# Mutating a minibinder against the molybdopterin synthase sulfur carrier subunit

A phenylalanine on a β-strand marks this site on the bacterial molybdopterin synthase sulfur carrier subunit. Its ring belongs to a hydrophobic patch bordered by loops that carry aspartates. All structures here are computed, and each change in binding is a prediction rather than a measurement.

Target sequence: MINQEITPGFITVEFLGIPKLKAGVPFCKAPAGSLSSIINNLKNRFPKLSQEFLPSPSGKSHVLYSLNGDYFLNDPDTILLDGQQLLIISADAGG

Starting binder, 64 residues: SSEASLSLSYEIKELRQSAAPDNPEEFEKLLKKGLAEATSDEEREFYRAMSRIHKRYVERRRKQ

Modelled complex:
Amino acid sequence: MINQEITPGFITVEFLGIPKLKAGVPFCKAPAGSLSSIINNLKNRFPKLSQEFLPSPSGKSHVLYSLNGDYFLNDPDTILLDGQQLLIISADAGG
Amino acid sequence: SSEASLSLSYEIKELRQSAAPDNPEEFEKLLKKGLAEATSDEEREFYRAMSRIHKRYVERRRKQ
Repeated sequence: MINQEITPGFITVEFLGIPKLKAGVPFCKAPAGSLSSIINNLKNRFPKLSQEFLPSPSGKSHVLYSLNGDYFLNDPDTILLDGQQLLIISADAGG
Repeated sequence: SSEASLSLSYEIKELRQSAAPDNPEEFEKLLKKGLAEATSDEEREFYRAMSRIHKRYVERRRKQ
């Protein structure tokens, strides 16, 4: 009952720049949920992306996250919902 | 050079992650400069995506 009213869905992940090169596809689907859970899902599916998600020694992320292309996300606990889009954007390889 | 382009991309990332730009016109100029100086398809794609997101941000603020 509760799961059907809060049914997890799917988001579209769009890769732009270096993430697209590393993922080998322009976009994919991932289960809706927290930003951190989505990132973990992507790490397992796209091993070449793993370094891009790691914080640098300075603590800065190598990639930017955007919800629907409307604004940037910086809280890993942010919940993305069914039908939303996560953009993962970088011009620079993390190493 | 690729080092200069990477420095600019890091500056842009820091500005967007820390706060809304104080001067959206100056931020737009940085994005246009980055696109004009880009040497790879990945860099161009980055600057186009950033420009799209910045434009929507400015439009949303004007409607608020």

The starting binder meets the target mainly through helices 1 and 3. Its R16, M50 and I53 gather around the phenylalanine, target F72, while helix 3 stretches from target G17 to target D70.

## Trial 1: S9A

S9A makes a far poorer predicted binder than the starting design. The serine, in helix 1, only grazes target A91 and D92, yet the alanine variant cannot be placed reliably on the target. The mutation removes a hydroxyl, but such light contacts do not explain so large an effect.

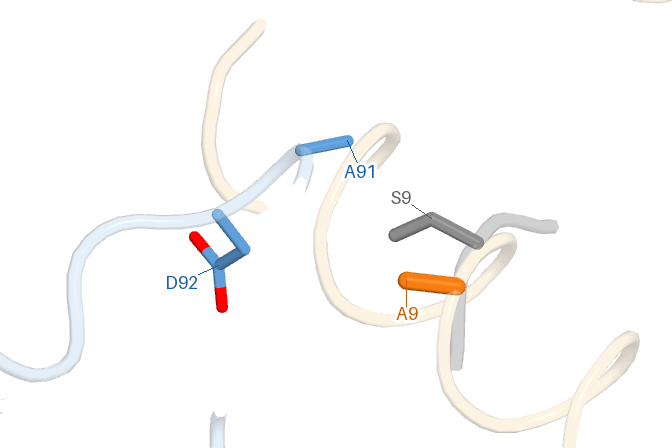
S9A laid onto the earlier pose near target A91 and D92, with the old side chain gray, the new one orange and target residues blue. Here and below, any dashes link polar atoms that lie close in one sampled model; the description keeps to bonds found in a majority of the models.

## Trial 2: M50F and Q64A

Together, M50F and Q64A score far below the starting design. M50, in helix 3, rests against target L64 and F72, whereas the binder's terminal Q64 has no lasting contact. The variant's binding mode is uncertain. A rigid ring may not fit where flexible methionine does, though neither mutation is tested alone.

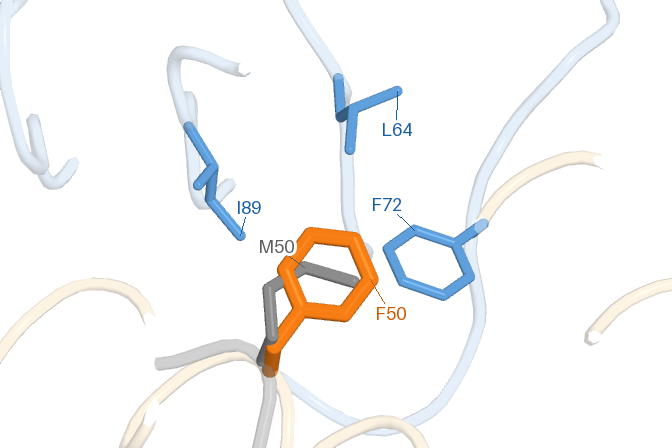
M50F with target L64, F72 and I89.

## Trial 3: E42G

The predicted effect of E42G is negative. The glutamate in helix 3 lies against target G17, I18 and L21, and glycine keeps none of these contacts. Binder E45 also loses its hydrogen bond to the target G17 backbone, although binder R16 now reaches target L64. Glycine probably both removes packing surface and loosens the helix.

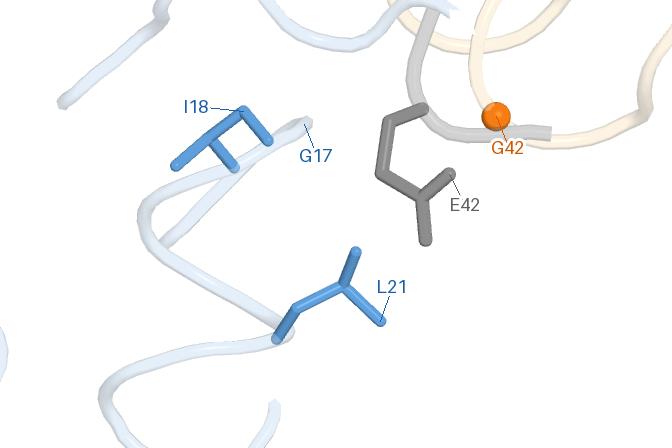
E42G with target G17, I18 and L21.

## Trial 4: R52L

The calculation disfavors R52L relative to the starting design. The arginine, in helix 3, only brushes target L16 and L87, and with leucine no dependable pose emerges. Those contacts explain little, but a positive charge may be useful near target E14.

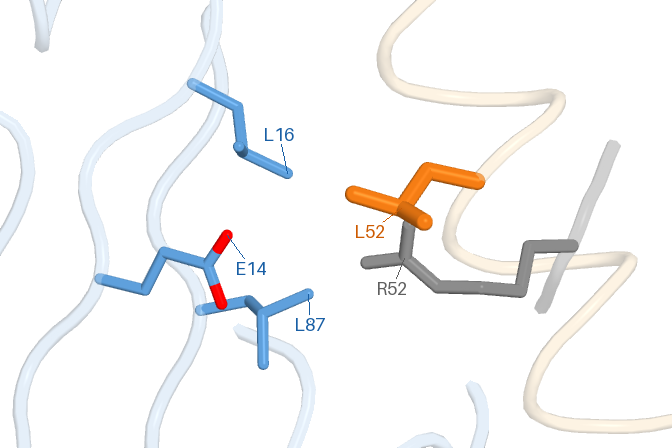
R52L with target E14, L16 and L87.

## Trial 5: R16F and R56K

R16F with R56K gives a better predicted binder, and both mutations are carried forward. In helix 1, F16 keeps the arginine's contact with target F72, now ring against ring. In helix 3, K56 retains the salt bridge to target D70, leans on target G69, and moves its hydrogen bond from the backbone of G69 to that of N68.

Helix 1 also changes partners. Binder L8 gains a backbone hydrogen bond to target D92, and binder S9 touches target L64 and bonds to S90. Binder L6, K13 and Q17 give up contacts with target D92, H62 and L64, respectively. Either mutation, or both, could account for the gain.

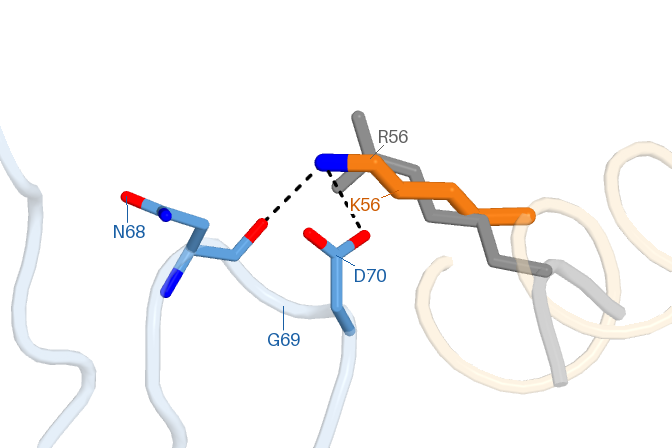
R56K with target N68, G69 and D70.

## Trial 6: F16W

F16W scores above the best design so far and is kept, joining K56. Tryptophan sits against target F72 just as phenylalanine does, while binder E45 loses contact with target L16. With no new partner gained, a reasonable inference is that the broader indole covers the target's ring more fully.

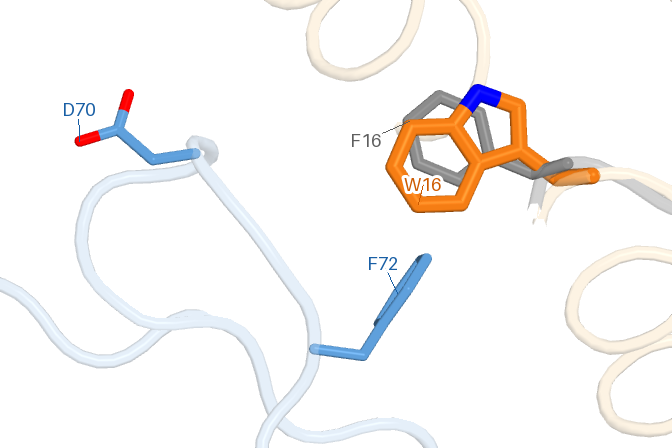
F16W with target D70 and F72.

## Trial 7: S9A

In the design carrying W16 and K56, S9A is predicted to be strongly deleterious. Here the serine touches target L64 and hydrogen-bonds to target D92 and the A91 backbone. Alanine merely rests on A91. The binder shifts, its S7 and L8 lose their contacts, and its E3 bonds to target S56 and S58. The hydroxyl appears to fasten the start of helix 1 to the target's tail.

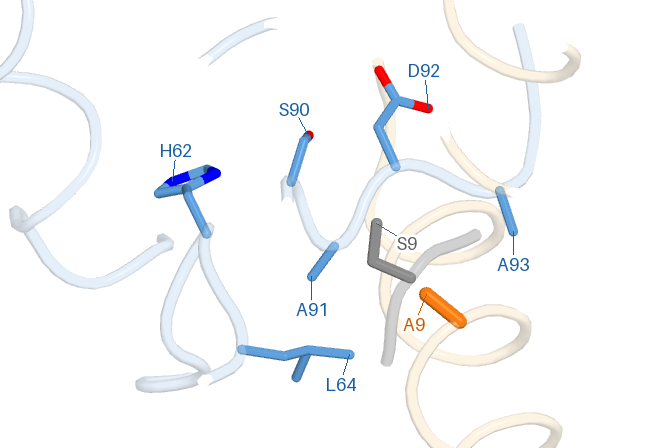
S9A with target H62, L64 and S90 through A93.

## Trial 8: Y10H and E43Q

Combining Y10H and E43Q has a large negative predicted effect. Y10, in helix 1, lies on target loop residues G59 and K60. Histidine finds no stable partner, and binder S7 comes away from target H62. Position 43, in helix 3, only skims target A91 with either side chain, so losing the tyrosine is the likelier cause, though this is not isolated.

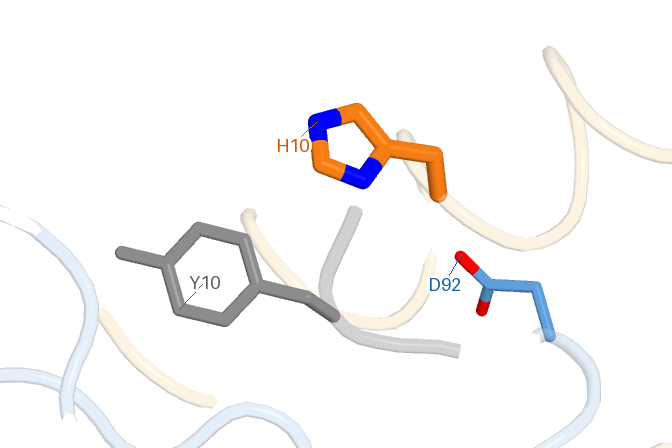
Y10H with target D92, the old binder laid onto the new pose.

## Trial 9: S7E

S7E scores far below the best design so far. The serine, in the loop before helix 1, contacts target H62 and hydrogen-bonds to target D92. Glutamate does neither, and binder K56 loses its packing against target G69. Replacing a hydrogen-bond donor with a negative charge beside an aspartate plausibly turns attraction into repulsion.

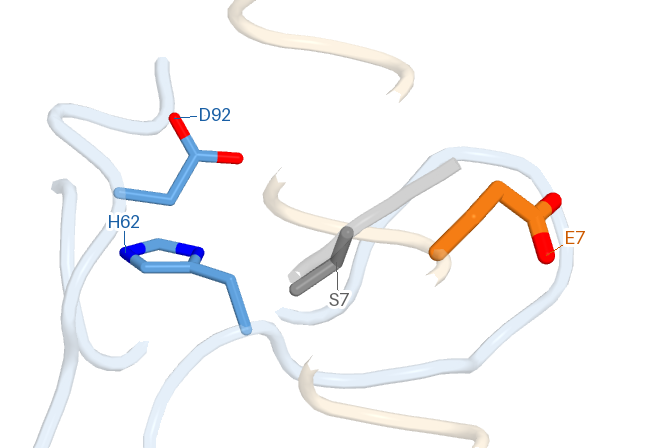
S7E with target H62 and D92.

## Trial 10: Y10W and F46M

The pair Y10W and F46M is heavily disfavored by the calculation. W10 trades target G59 for S56, S61 and H62, keeps K60, and bonds to the S61 backbone, while binder S7 loses target H62 and D92. In helix 3, M46 retains the phenylalanine's contacts with target I89 and A91 but not S90. The indole may crowd out S7, or methionine may fill its site less well. The wider reach of W10 does not ensure a better design.

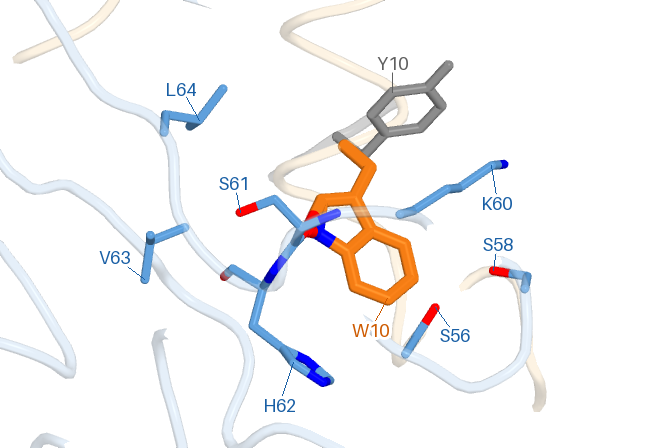
Y10W with target S56, S58 and K60 through L64.

## Trial 11: K13A

With K13A, the design is a much poorer predicted binder. This helix 1 lysine lies across target L64 and F72 and hydrogen-bonds to target N74, whereas alanine reaches only L64. Binder S7 and S9 lose contacts too, although binder M50 gains target L64 and binder R60 gains target Y71. Lysine seems to suit this spot by pairing a long nonpolar stem with a polar tip.

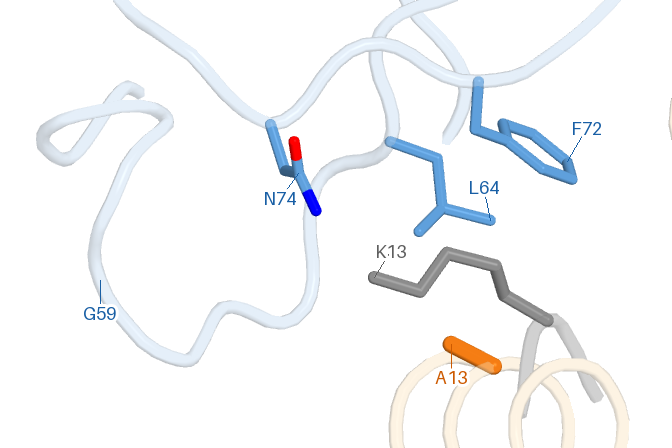
K13A with target G59, L64, F72 and N74.

## Trial 12: L6I and S7E

L6I plus S7E is predicted to be highly deleterious. In the binder's opening loop, I6 gains a contact with target D92 that leucine lacks. E7, however, exchanges the serine's hold on target H62 and D92 for glancing contact with target S58 and K60. S7E is already costly alone, and isoleucine does not rescue it.

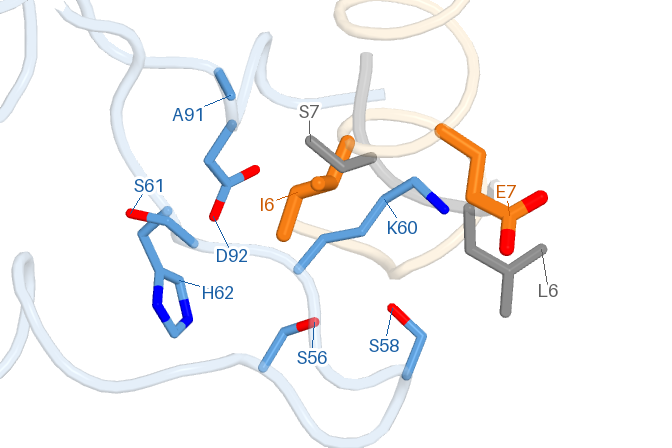
L6I and S7E with target S58, K60, H62, A91 and D92.

## Trial 13: E42V

The predicted effect of E42V is strongly negative. Valine keeps the glutamate's contacts with target G17, I18 and L21 and adds A91, while binder F46 loses target S90. The contacts hardly account for the size of the drop. Valine and glycine both favor helices less than glutamate does, which could link the results at this position.

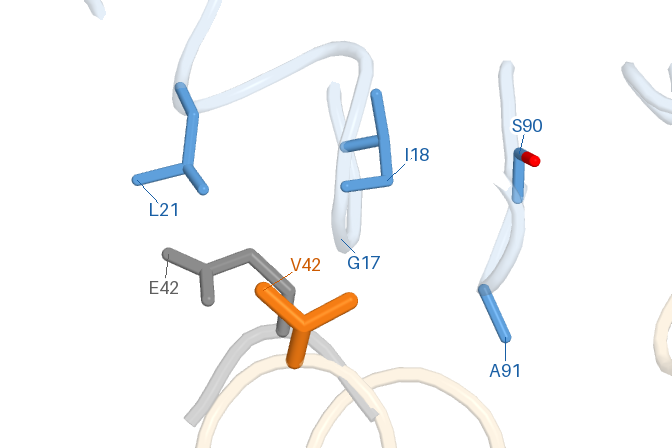
E42V with target G17, I18, L21, S90 and A91.

## Trial 14: K56Q

K56Q falls far below the best design so far in the calculation. Neutral glutamine only grazes target N68 and G69, giving up the lysine's hydrogen bond to N68 and salt bridge to target D70. Binder S9 also loses its backbone bond to target D92, and binder E42 parts from target L21. Since both arginine and lysine pair with D70, positive charge probably matters here.

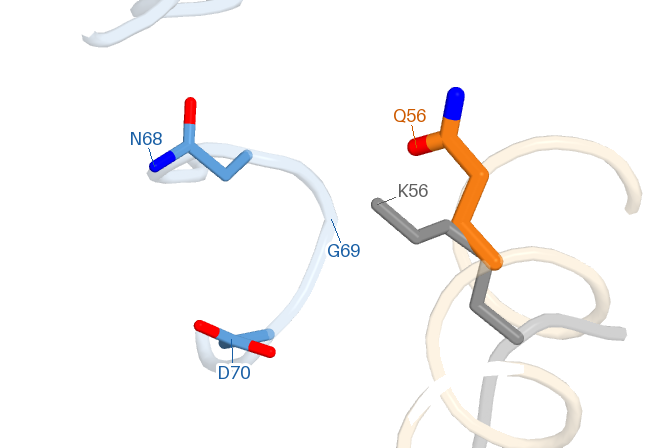
K56Q with target N68, G69 and D70.

## Trial 15: L8K and I53M

L8K with I53M is predicted to be about neutral, and neither is kept. In helix 1, K8 touches target G94 in place of the backbone bond to target D92. In helix 3, M53 adds target S66 and Y71 to the isoleucine's G69 and F72. The pose shifts: binder E3 bonds to target S56 and S58, binder S7 loses its contacts, and binder S9 leaves target L64. Gains and losses may cancel, so losing the S7 contacts is not always costly.

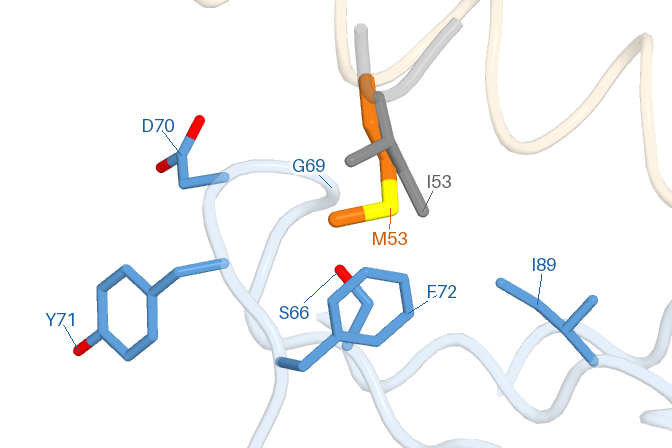
I53M with target S66, G69 through F72, and I89.

## Trial 16: S9G

The calculation strongly disfavors S9G. Glycine loses the serine's hydrogen bonds to target A91 and D92 and makes only faint contact with target L64, A91 and A93. As with alanine in trial 7, the binder shifts, its S7 and L8 let go, and its E3 finds target S56 and S58. The missing hydroxyl is the likely common cause.

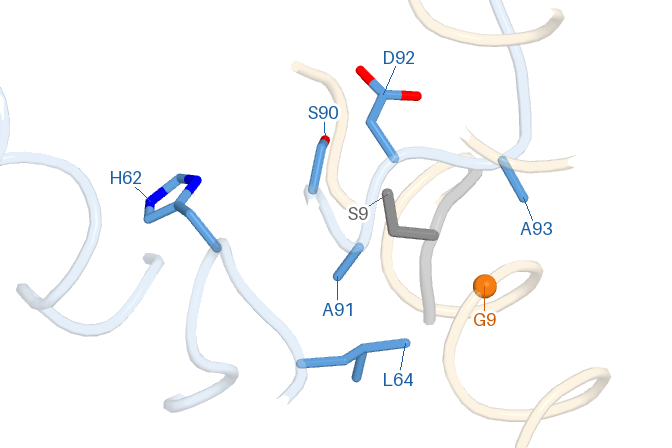
S9G with target H62, L64 and S90 through A93.

## Trial 17: F46H

F46H yields a far poorer predicted binder. Phenylalanine covers target I89, S90 and A91, whereas the histidine variant has no trustworthy placement. A smaller, polar ring is probably a poor match for this largely nonpolar surface.

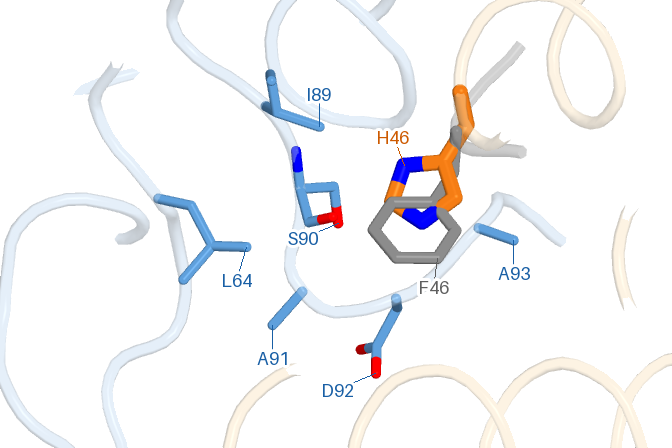
F46H with target L64 and I89 through A93.

## The best design

The best design overall comes from trial 6. It differs from the start by R16W and R56K and is a far better predicted binder, with a confidently modelled interface.

Final sequence: SSEASLSLSYEIKELWQSAAPDNPEEFEKLLKKGLAEATSDEEREFYRAMSRIHKKYVERRRKQ

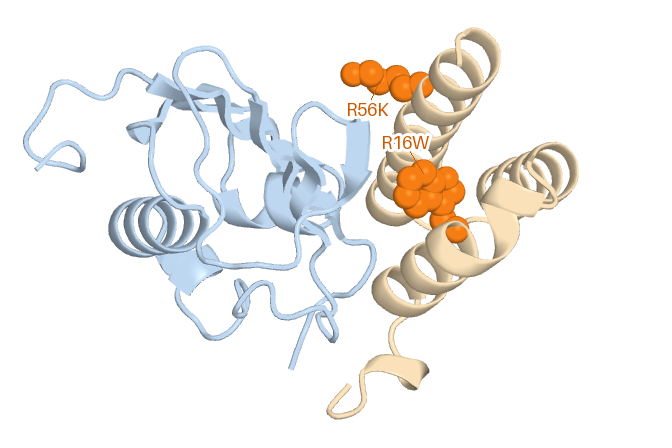
The whole final complex, with the target pale blue, the binder pale orange and the side chains from R16W and R56K as orange spheres.

## What this target wants from a binder

The predictions favor a hydrophobic center with polar anchors at its edges. Binder W16, M50, I53 and the stem of K13 surround target F72, with tryptophan preferred over phenylalanine at position 16. Binder F46 and A49 cover target I89.

At one edge, the calculation favors small hydrogen-bond donors at binder positions 7 and 9, facing target D92. At another, it favors positive charge facing target D70, supplied by binder K56 and R60. Binder E45 and R52 form modelled salt bridges with target K20 and E14, respectively, and glutamate is the best residue tried at binder position 42.

The predictions argue against removing the binder's S9 hydroxyl, placing an acid at 7, shortening K13, putting glycine or valine at 42 or histidine at 46, and neutralizing 52 or 56. Replacements of binder Y10 and M50 are disfavored only in double mutants, so the case for keeping those residues is less certain.